# Side-chain changes in a helical minibinder against a bacterial biotin-requiring enzyme

The chemical problem at this site is to cover exposed nonpolar groups without stranding the polar ones among them. The target, a bacterial biotin-requiring enzyme, presents strands and loops on which methionines, prolines and branched aliphatic residues lie beside charged side chains and backbone groups. All structures and binding outcomes described here are computational estimates, and none has been measured.

Target sequence: MIKLYKIKIGDKVYEVELEAVSEKEGKIEAAKPETIKEEKPEKPEDKITEQKVGNIKVEAPMQGLVVGVNVSPGQKVKAGETLIVLEAMKMENPIAAPVDATVEGIHISKGDTVETGALLISLS

Starting binder sequence: SREEAEEFWRWGEYYAEMGMPEQLEKLLDRVLEYFEENHDEEYLVVYAKIRRLLERLRARLRQ

Predicted starting complex, target first:
């Protein structure tokens, strides 16, 4: 089924046809995370008792150029806080912490080009 | 181009997943700039898709 969307931008109106997407045409939501007991760890006191190399990996969602590294090793960050800024599509794209954590390692530097999936920062 | 529209979509998916509606707004503005330069319908299609992601995200976050 085709749906017609109207998009108003300032005083201009555009019409776009979108076909109704039957999402999940049997596509599995990527095999559930290997660990279903992945509860969100509230605070890193568990990490403080172990010298773990961060168990939370922040990876590049897409290719880009690192134009900013906003954190340092040992720094505490909150969910949503910007860690890295990548340039892609001629815009700055902040990469945020997915959870409250402490920065364990920084694996890239300003000026680096990264590809999708590149490890950027380890959090604990 | 189609490659650029796909990149916009992937960023939209990322920001929607991360719960970052302000970044989706910026992304939408950039998509419109590309459309204004090229008048390629692909950018309007991706704009509509990302806008729906933003609306859904805002509905989830207004709690």

The binder has 63 residues in three helices. Initially, helix 1 lies against target Pro61, Met62, Met89 and the stretch from Asn93 to Pro98. Helix 2 meets target Met89 to Met91 and reaches Ile9 and Tyr14, while helix 3 rests on the strands bearing Ile7 and Val16. Mutations always refer to the binder. Each candidate is made from and compared with the current lead, the best design so far.

## Candidate 1: E7D, F8Y, W11D

With E7D, F8Y and W11D, predicted affinity is far lower. In helix 1 of the lead, Glu7 and Phe8 touch target Met89, and Trp11 spans target Pro61, Met62, Ala88, Asn93 and Ile95. The candidate has no reliable pose, but replacing a broad indole with a small carboxylate on this largely nonpolar patch is a plausible cause. The starting design remains the lead.

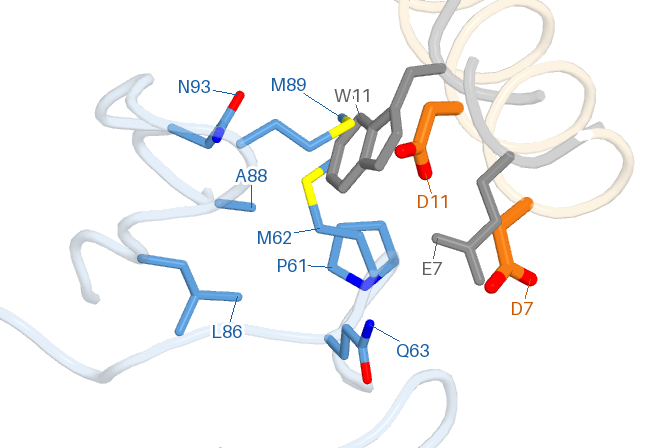
W11D and E7D near target Pro61, Met62 and Met89, with old side chains in gray, new ones in orange and target residues in blue. Each close-up shows one of several predicted models, with close polar atoms joined by dashes; the discussion ignores those that don't recur across predictions.

## Candidate 2: Y14F, M20V, R52Q

The modelled interaction gets weaker with Y14F, M20V and R52Q. Binder Tyr14 normally lies on target Pro61 and Ile95 and hydrogen-bonds to the Ala96 backbone. Binder Met20 touches target Ala96, and binder Arg52 bonds to target Tyr5. Losing the tyrosine hydroxyl could matter, although the uncertain placement leaves this unresolved.

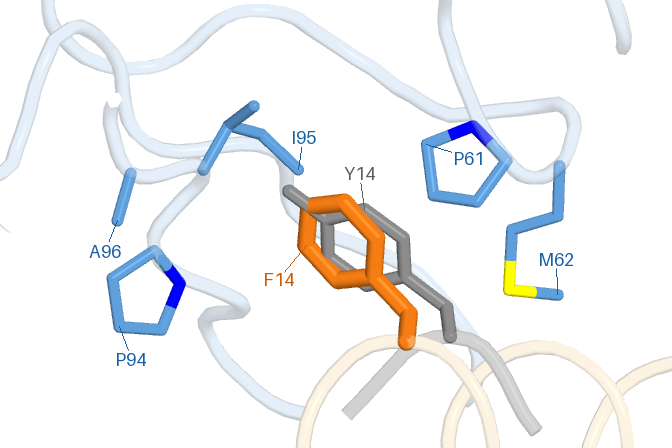
Y14F beside target Pro61, Ile95 and Ala96.

## Candidate 3: F8L, L32V, R51N

F8L, L32V and R51N leave predicted affinity essentially unchanged. Binder Leu8 still meets target Met89, and binder Val32 still meets target Ile9, suggesting that smaller nonpolar groups suffice. Binder Arg51 only grazed the target, so Asn51 gives up little by making no stable contact. The mutations are not retained.

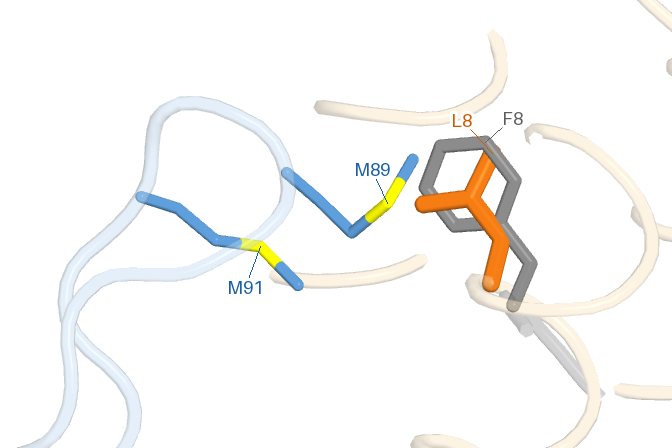
F8L with target Met89 and Met91.

## Candidate 4: F8N, M20Q, E36L, L44K

Combining F8N, M20Q, E36L and L44K lowers predicted affinity. Polar groups replace the binder side chains that covered target Met89 (Phe8), Ala96 (Met20), and Tyr14 and Val16 (Leu44), while binder Glu36 was only marginally involved. Lost nonpolar packing is a reasonable inference, though no dependable pose emerges.

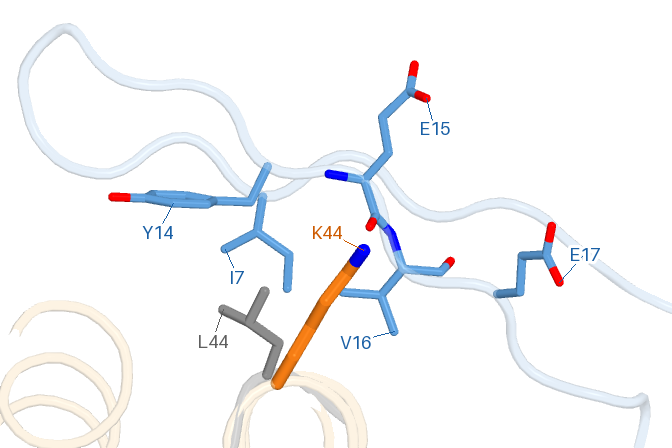
L44K, overlaid on the earlier design's pose, near target Ile7, Tyr14 and Val16.

## Candidate 5: E4S, M18G, Y47I

E4S, M18G and Y47I weaken the modelled interaction. Binder Ser4 scarcely reaches target Met89, and Gly18 abandons the methionine's contacts with target Ala96 and Pro98. Binder Ile47 keeps the contact with target Ile7, but binder Trp11 loses target Ala88. Trimming helix 1 probably leaves useful surface uncovered.

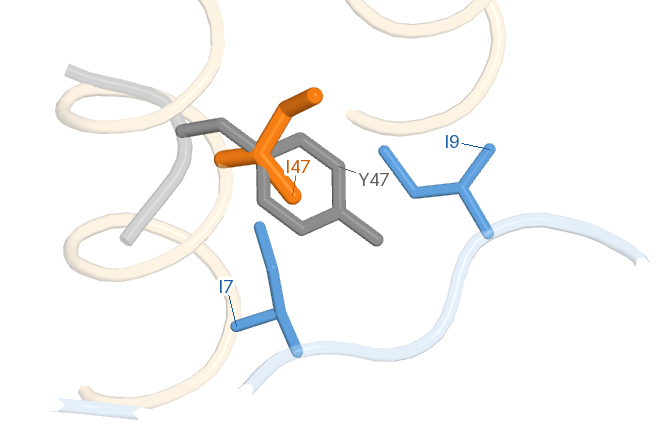
Y47I beside target Ile7 and Ile9.

## Candidate 6: W11H, M20R, Q23N, R51K

Predicted affinity falls steeply with W11H, M20R, Q23N and R51K, and the binder cannot be placed with confidence. Histidine is smaller and more polar than the tryptophan, so it may cover the patch around target Met62 and Ile95 poorly. The changes at binder positions 20 and 23, previously against target Ala96 and Pro94, could also contribute.

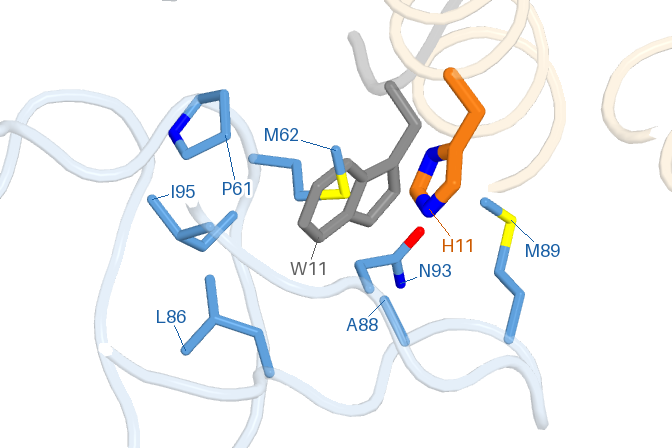
W11H among target Pro61, Met62, Ala88, Asn93 and Ile95.

## Candidate 7: R10G, Y15F, R30K, Y34F

The modelled interaction gets stronger with R10G, Y15F, R30K and Y34F. Binder Phe15 packs against target Asn93 and Pro94 where the tyrosine made hydrogen bonds, and Phe34 reaches target Lys90 as well as Met89. Binder Lys30 keeps target Met91 but loses the arginine's bond to the Met89 backbone, while Gly10 gives up a bond to target Thr116 and most contact with Met62.

Binder Trp11 also gains target Leu86. Better nonpolar packing may outweigh the lost hydrogen bonds, although no single mutation can be credited. All four pass into the new lead.

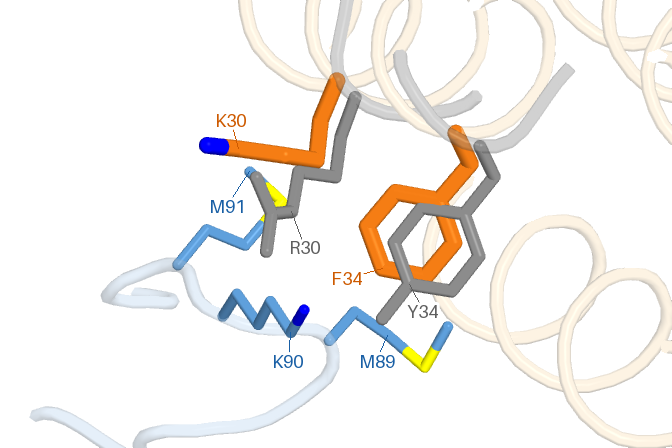
R30K and Y34F with target Met89, Lys90 and Met91.

## Candidate 8: E7R, K30S, A48L

E7R, K30S and A48L give lower predicted affinity. In the current lead, binder Glu7 lies against target Met62 and Met89 and hydrogen-bonds to Gln63; arginine keeps only the packing. Binder Ser30 bonds to the target Met89 backbone but leaves Met91, and Leu48 shifts from target Tyr5 to Ile7. A new salt bridge between binder Glu37 and target Lys90 apparently does not compensate.

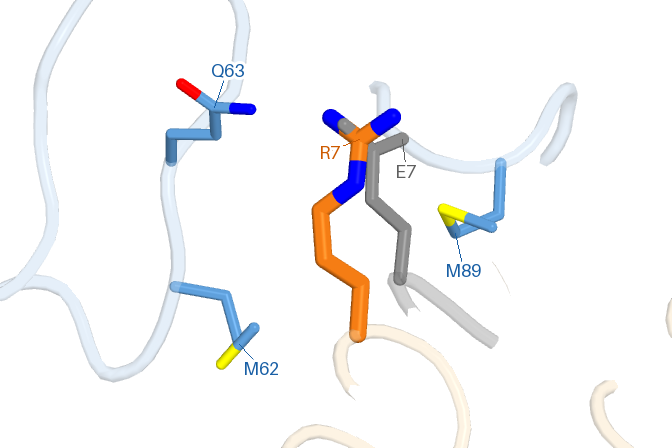
E7R near target Met62, Gln63 and Met89.

## Candidate 9: S1G, F35Y, N38D

Predicted affinity is higher with S1G, F35Y and N38D, and all three are carried forward. Binder positions 1 and 38 make no lasting target contact before or after. Binder Tyr35 stays on target Tyr14 but leaves Ile9, which binder Tyr47 now touches. Helix 3 loses its packing against target Tyr5. These contacts do not clearly explain the gain.

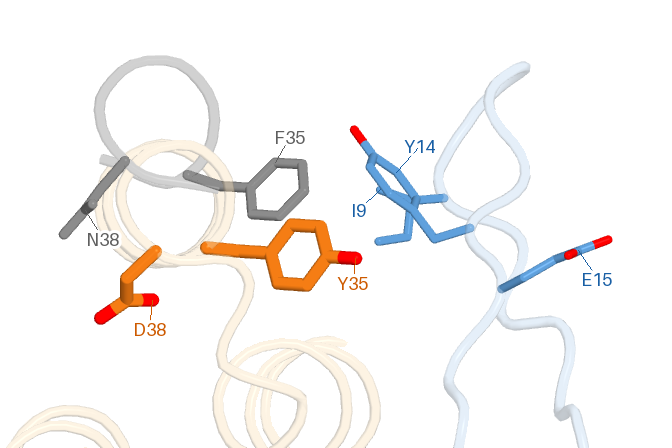
F35Y and N38D, with target Ile9, Tyr14 and Glu15.

## Candidate 10: Q23M, L32M, E55R, R62A

Q23M, L32M, E55R and R62A strengthen the modelled interaction, making this the current lead. Binder Met23 lies on target Pro94, as the glutamine did, and its less polar side chain may suit the proline ring better. Binder Met32 retains target Ile9, while positions 55 and 62 remain away from the interface. Elsewhere, binder Lys30 gains packing against target Lys90, and binder Met20 leaves target Ala96.

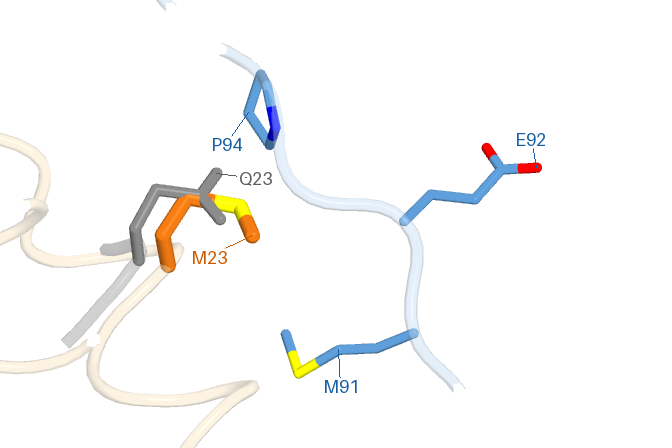
Q23M near target Met91, Glu92 and Pro94.

## Candidate 11: K26N, K30R, E37Q, A48R

With K26N, K30R, E37Q and A48R, the modelled interaction gets weaker. Binder Arg30 preserves the lysine's packing and its bond to the target Lys90 backbone, and position 26 remains peripheral. However, neutral Gln37 loses the salt bridge that Glu37 makes to target Lys90 in the lead, and Arg48 loses the alanine's contact with target Ile7. The binder shifts and sheds contacts with target Ile9 and Tyr14, perhaps because arginine fits this nonpolar face poorly.

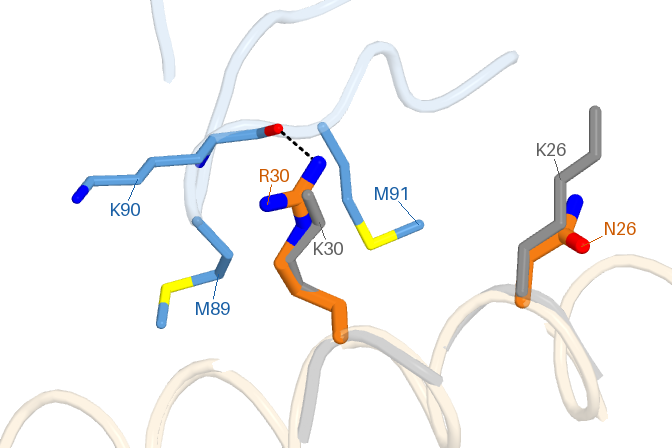
K30R and K26N beside target Met89, Lys90 and Met91.

## Candidate 12: L27Q, K30E, Y47K

Predicted affinity drops with L27Q, K30E and Y47K. Binder Gln27 still touches target Met91, but with a more polar surface. Binder Glu30 keeps its packing yet, lacking a side-chain donor, loses the bond to the target Lys90 backbone. Binder Lys47 leaves target Ile9, and other contacts with target Ile9, Tyr14 and Pro94 disappear, suggesting a generally looser fit.

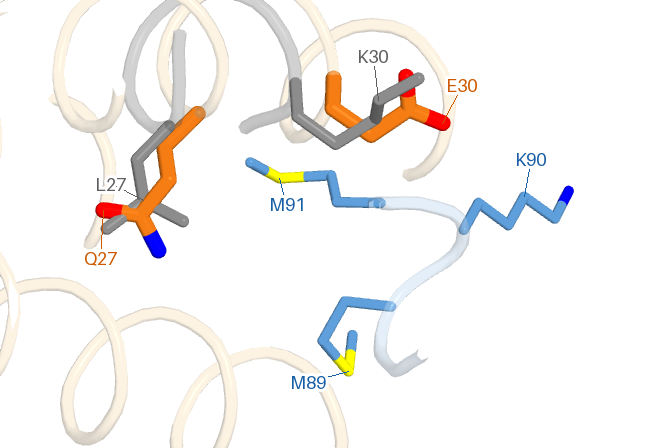
K30E and L27Q against target Met89, Lys90 and Met91.

## Candidate 13: E4G, Y14M, K26E

E4G, Y14M and K26E make the modelled interaction much weaker, with no trustworthy pose. Glycine removes the side chain that touched target Met89, whereas binder Lys26 only brushed target Met91. Methionine at binder position 14 offers neither a ring for target Pro61 and Ile95 nor a hydroxyl for the Ala96 backbone, which may be the larger cost.

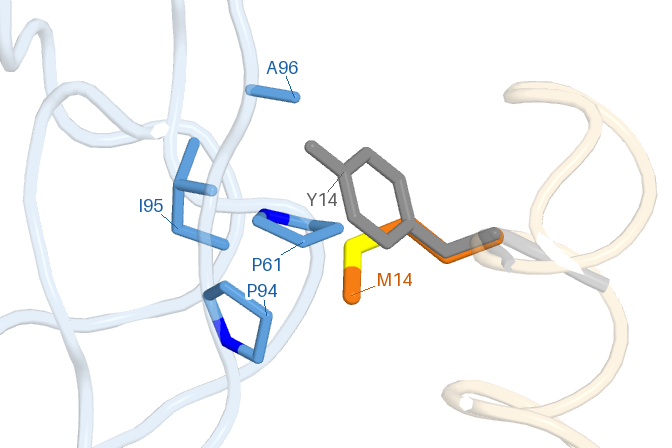
Y14M, superimposed on the earlier design's pose, with target Pro61, Ile95 and Ala96.

## Candidate 14: E7W, G10V, E41A, Y47W

A large fall in predicted affinity follows E7W, G10V, E41A and Y47W. Binder Trp7 touches target Gln63 without the glutamate's hydrogen bond, and Val10 now meets target Pro61. This added bulk may disturb binder Trp11, which loses target Leu86. In helix 3, Ala41 leaves target Val16, Trp47 leaves target Ile9, and Arg51 loses the bond it makes to the target Lys8 backbone in the lead.

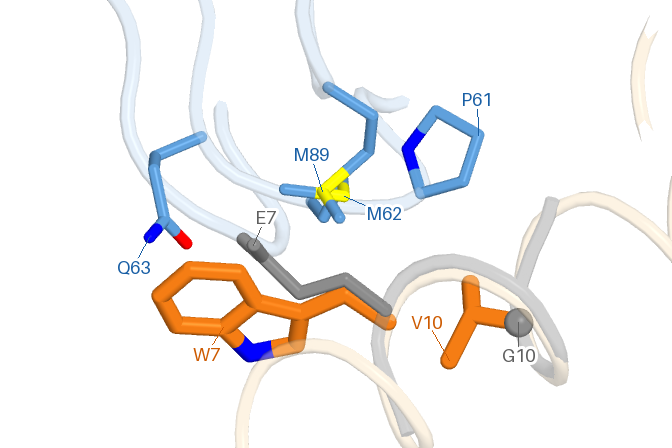
E7W and G10V near target Pro61, Met62, Gln63 and Met89.

## Candidate 15: E7K, L27F, K30Q, E41D

For E7K, L27F, K30Q and E41D, predicted affinity is much lower. Binder Lys7 keeps the glutamate's contacts, including the bond to target Gln63, and Asp41 stays on target Val16. Binder Phe27 adds target Met89, Gln30 moves its backbone bond from target Lys90 to Met89, and Glu4 loses target Met89. Charge reversal or crowding may be responsible, but the contacts explain little of so large a loss.

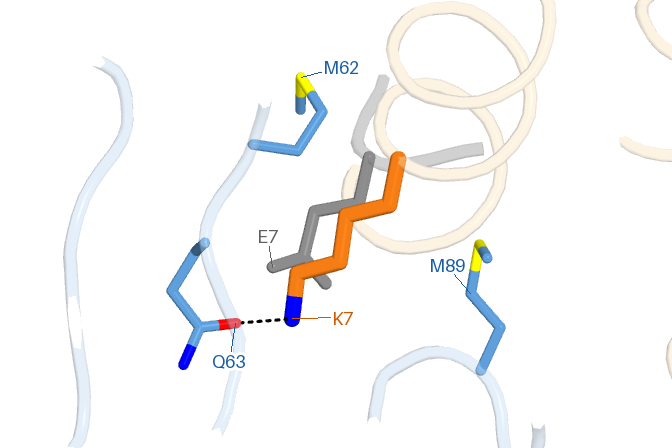
E7K with target Met62, Gln63 and Met89.

## Candidate 16: E6L, E7P, F15Y, K30R

The modelled interaction gets far weaker with E6L, E7P, F15Y and K30R. Binder Pro7 loses target Met62 and Gln63 and, having no backbone amide hydrogen, may distort helix 1. Binder Leu6 remains marginal, and Tyr15 trades packing on target Pro94 for a bond to its backbone. Binder Arg30 keeps the bond to target Lys90 but no longer packs against it.

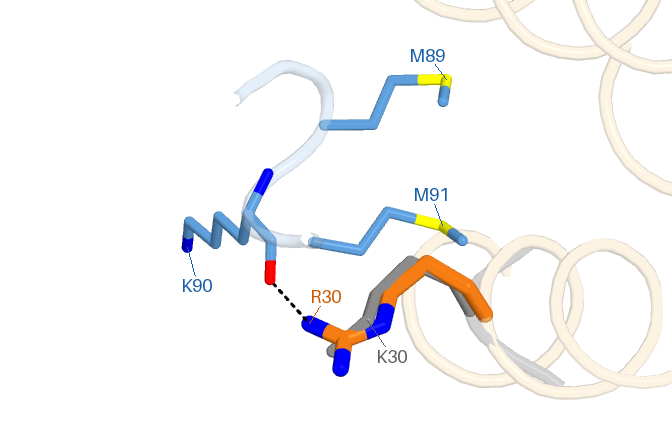
K30R near target Met89, Lys90 and Met91.

## Candidate 17: E7Q, F15N, L27R

E7Q, F15N and L27R reduce predicted affinity. Binder Gln7 retains both target methionines but not the bond to Gln63, and the small, polar Asn15 lets go of target Asn93 and Pro94. Binder Arg27 stays on target Met91 and adds a bond to Asn93. That bond seems unable to offset these losses, or that of binder Lys30's bond to the target backbone.

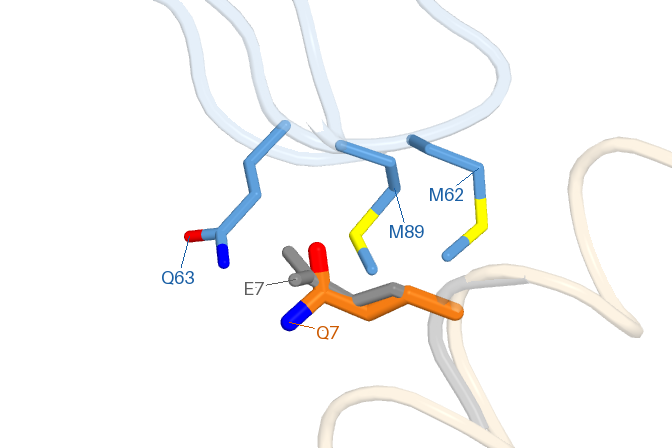
E7Q beside target Met62, Gln63 and Met89.

## Candidate 18: Y14V, L27Y, F34Q, R51Q

With Y14V, L27Y, F34Q and R51Q, predicted affinity is sharply lower. Binder Val14 keeps target Pro61 but reaches neither Ile95 nor the Ala96 backbone. Binder Gln34 leaves target Met89 and Lys90, and Gln51 loses the bond to the target Lys8 backbone. Binder Tyr27 gains a bond to target Asn93, while Glu7 and Lys30 lose their hydrogen bonds. Removing two aromatic contacts plausibly accounts for much of the decline.

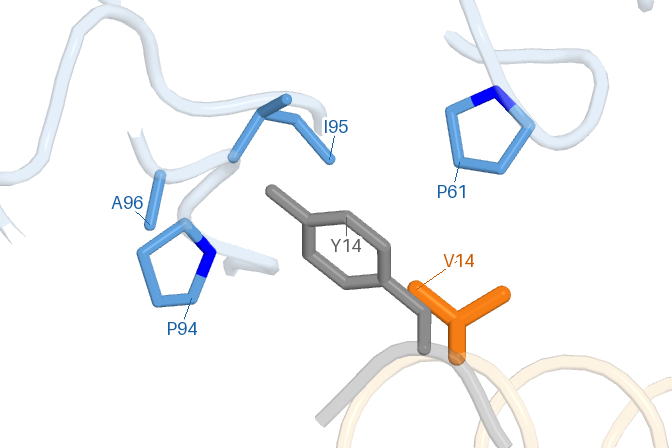
Y14V with target Pro61, Ile95 and Ala96.

## The final design

Candidate 10 is the best design overall, with a confidently modelled interface and far higher predicted affinity than the starting binder. It carries S1G, R10G, Y15F, Q23M, R30K, L32M, Y34F, F35Y, N38D, E55R and R62A.

Final binder sequence: GREEAEEFWGWGEYFAEMGMPEMLEKLLDKVMEFYEEDHDEEYLVVYAKIRRLLRRLRARLAQ

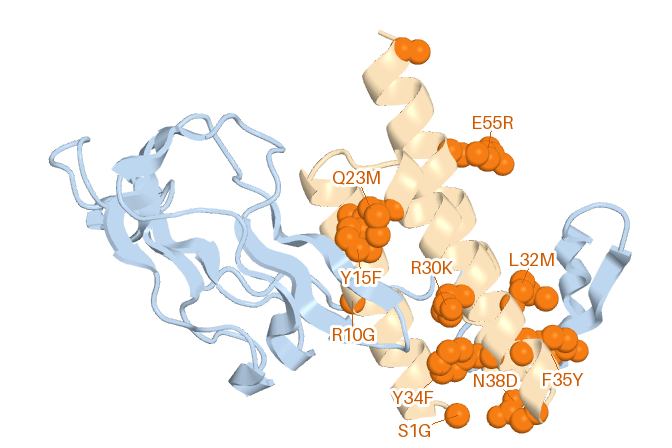
The whole final complex, with the target in pale blue, the binder in pale orange and side chains that differ from the start as orange spheres.

## What the predictions favor at this site

Because mutations come in groups, the preference at each position is an inference. The predictions favor an aromatic core on binder helix 1: Trp11 over target Pro61, Met62 and Ile95, Tyr14 with its bond to the target Ala96 backbone, and Phe15 on target Asn93 and Pro94. Every candidate that replaces binder Trp11 or Tyr14 has lower predicted affinity.

Around this core, nonpolar binder side chains are favored: Met18 at target Pro98, Met20 and Met23 at Pro94, Leu27 at Met91, and Phe34 at Met89. The target strands bearing Ile7, Ile9, Tyr14 and Val16 likewise appear to suit uncharged packing from binder positions 32, 35, 44, 47 and 48. Smaller nonpolar residues seem tolerated at binder positions 8 and 32.

The favored polar contacts pair binder Glu7 with target Gln63, binder Lys30 with the target Lys90 backbone, and binder Glu37 with the Lys90 side chain. The predictions argue against replacing binder Glu7 or Lys30, putting positive charge at positions 44, 47 or 48, introducing proline into helix 1, or giving up aromatic packing for small or polar side chains.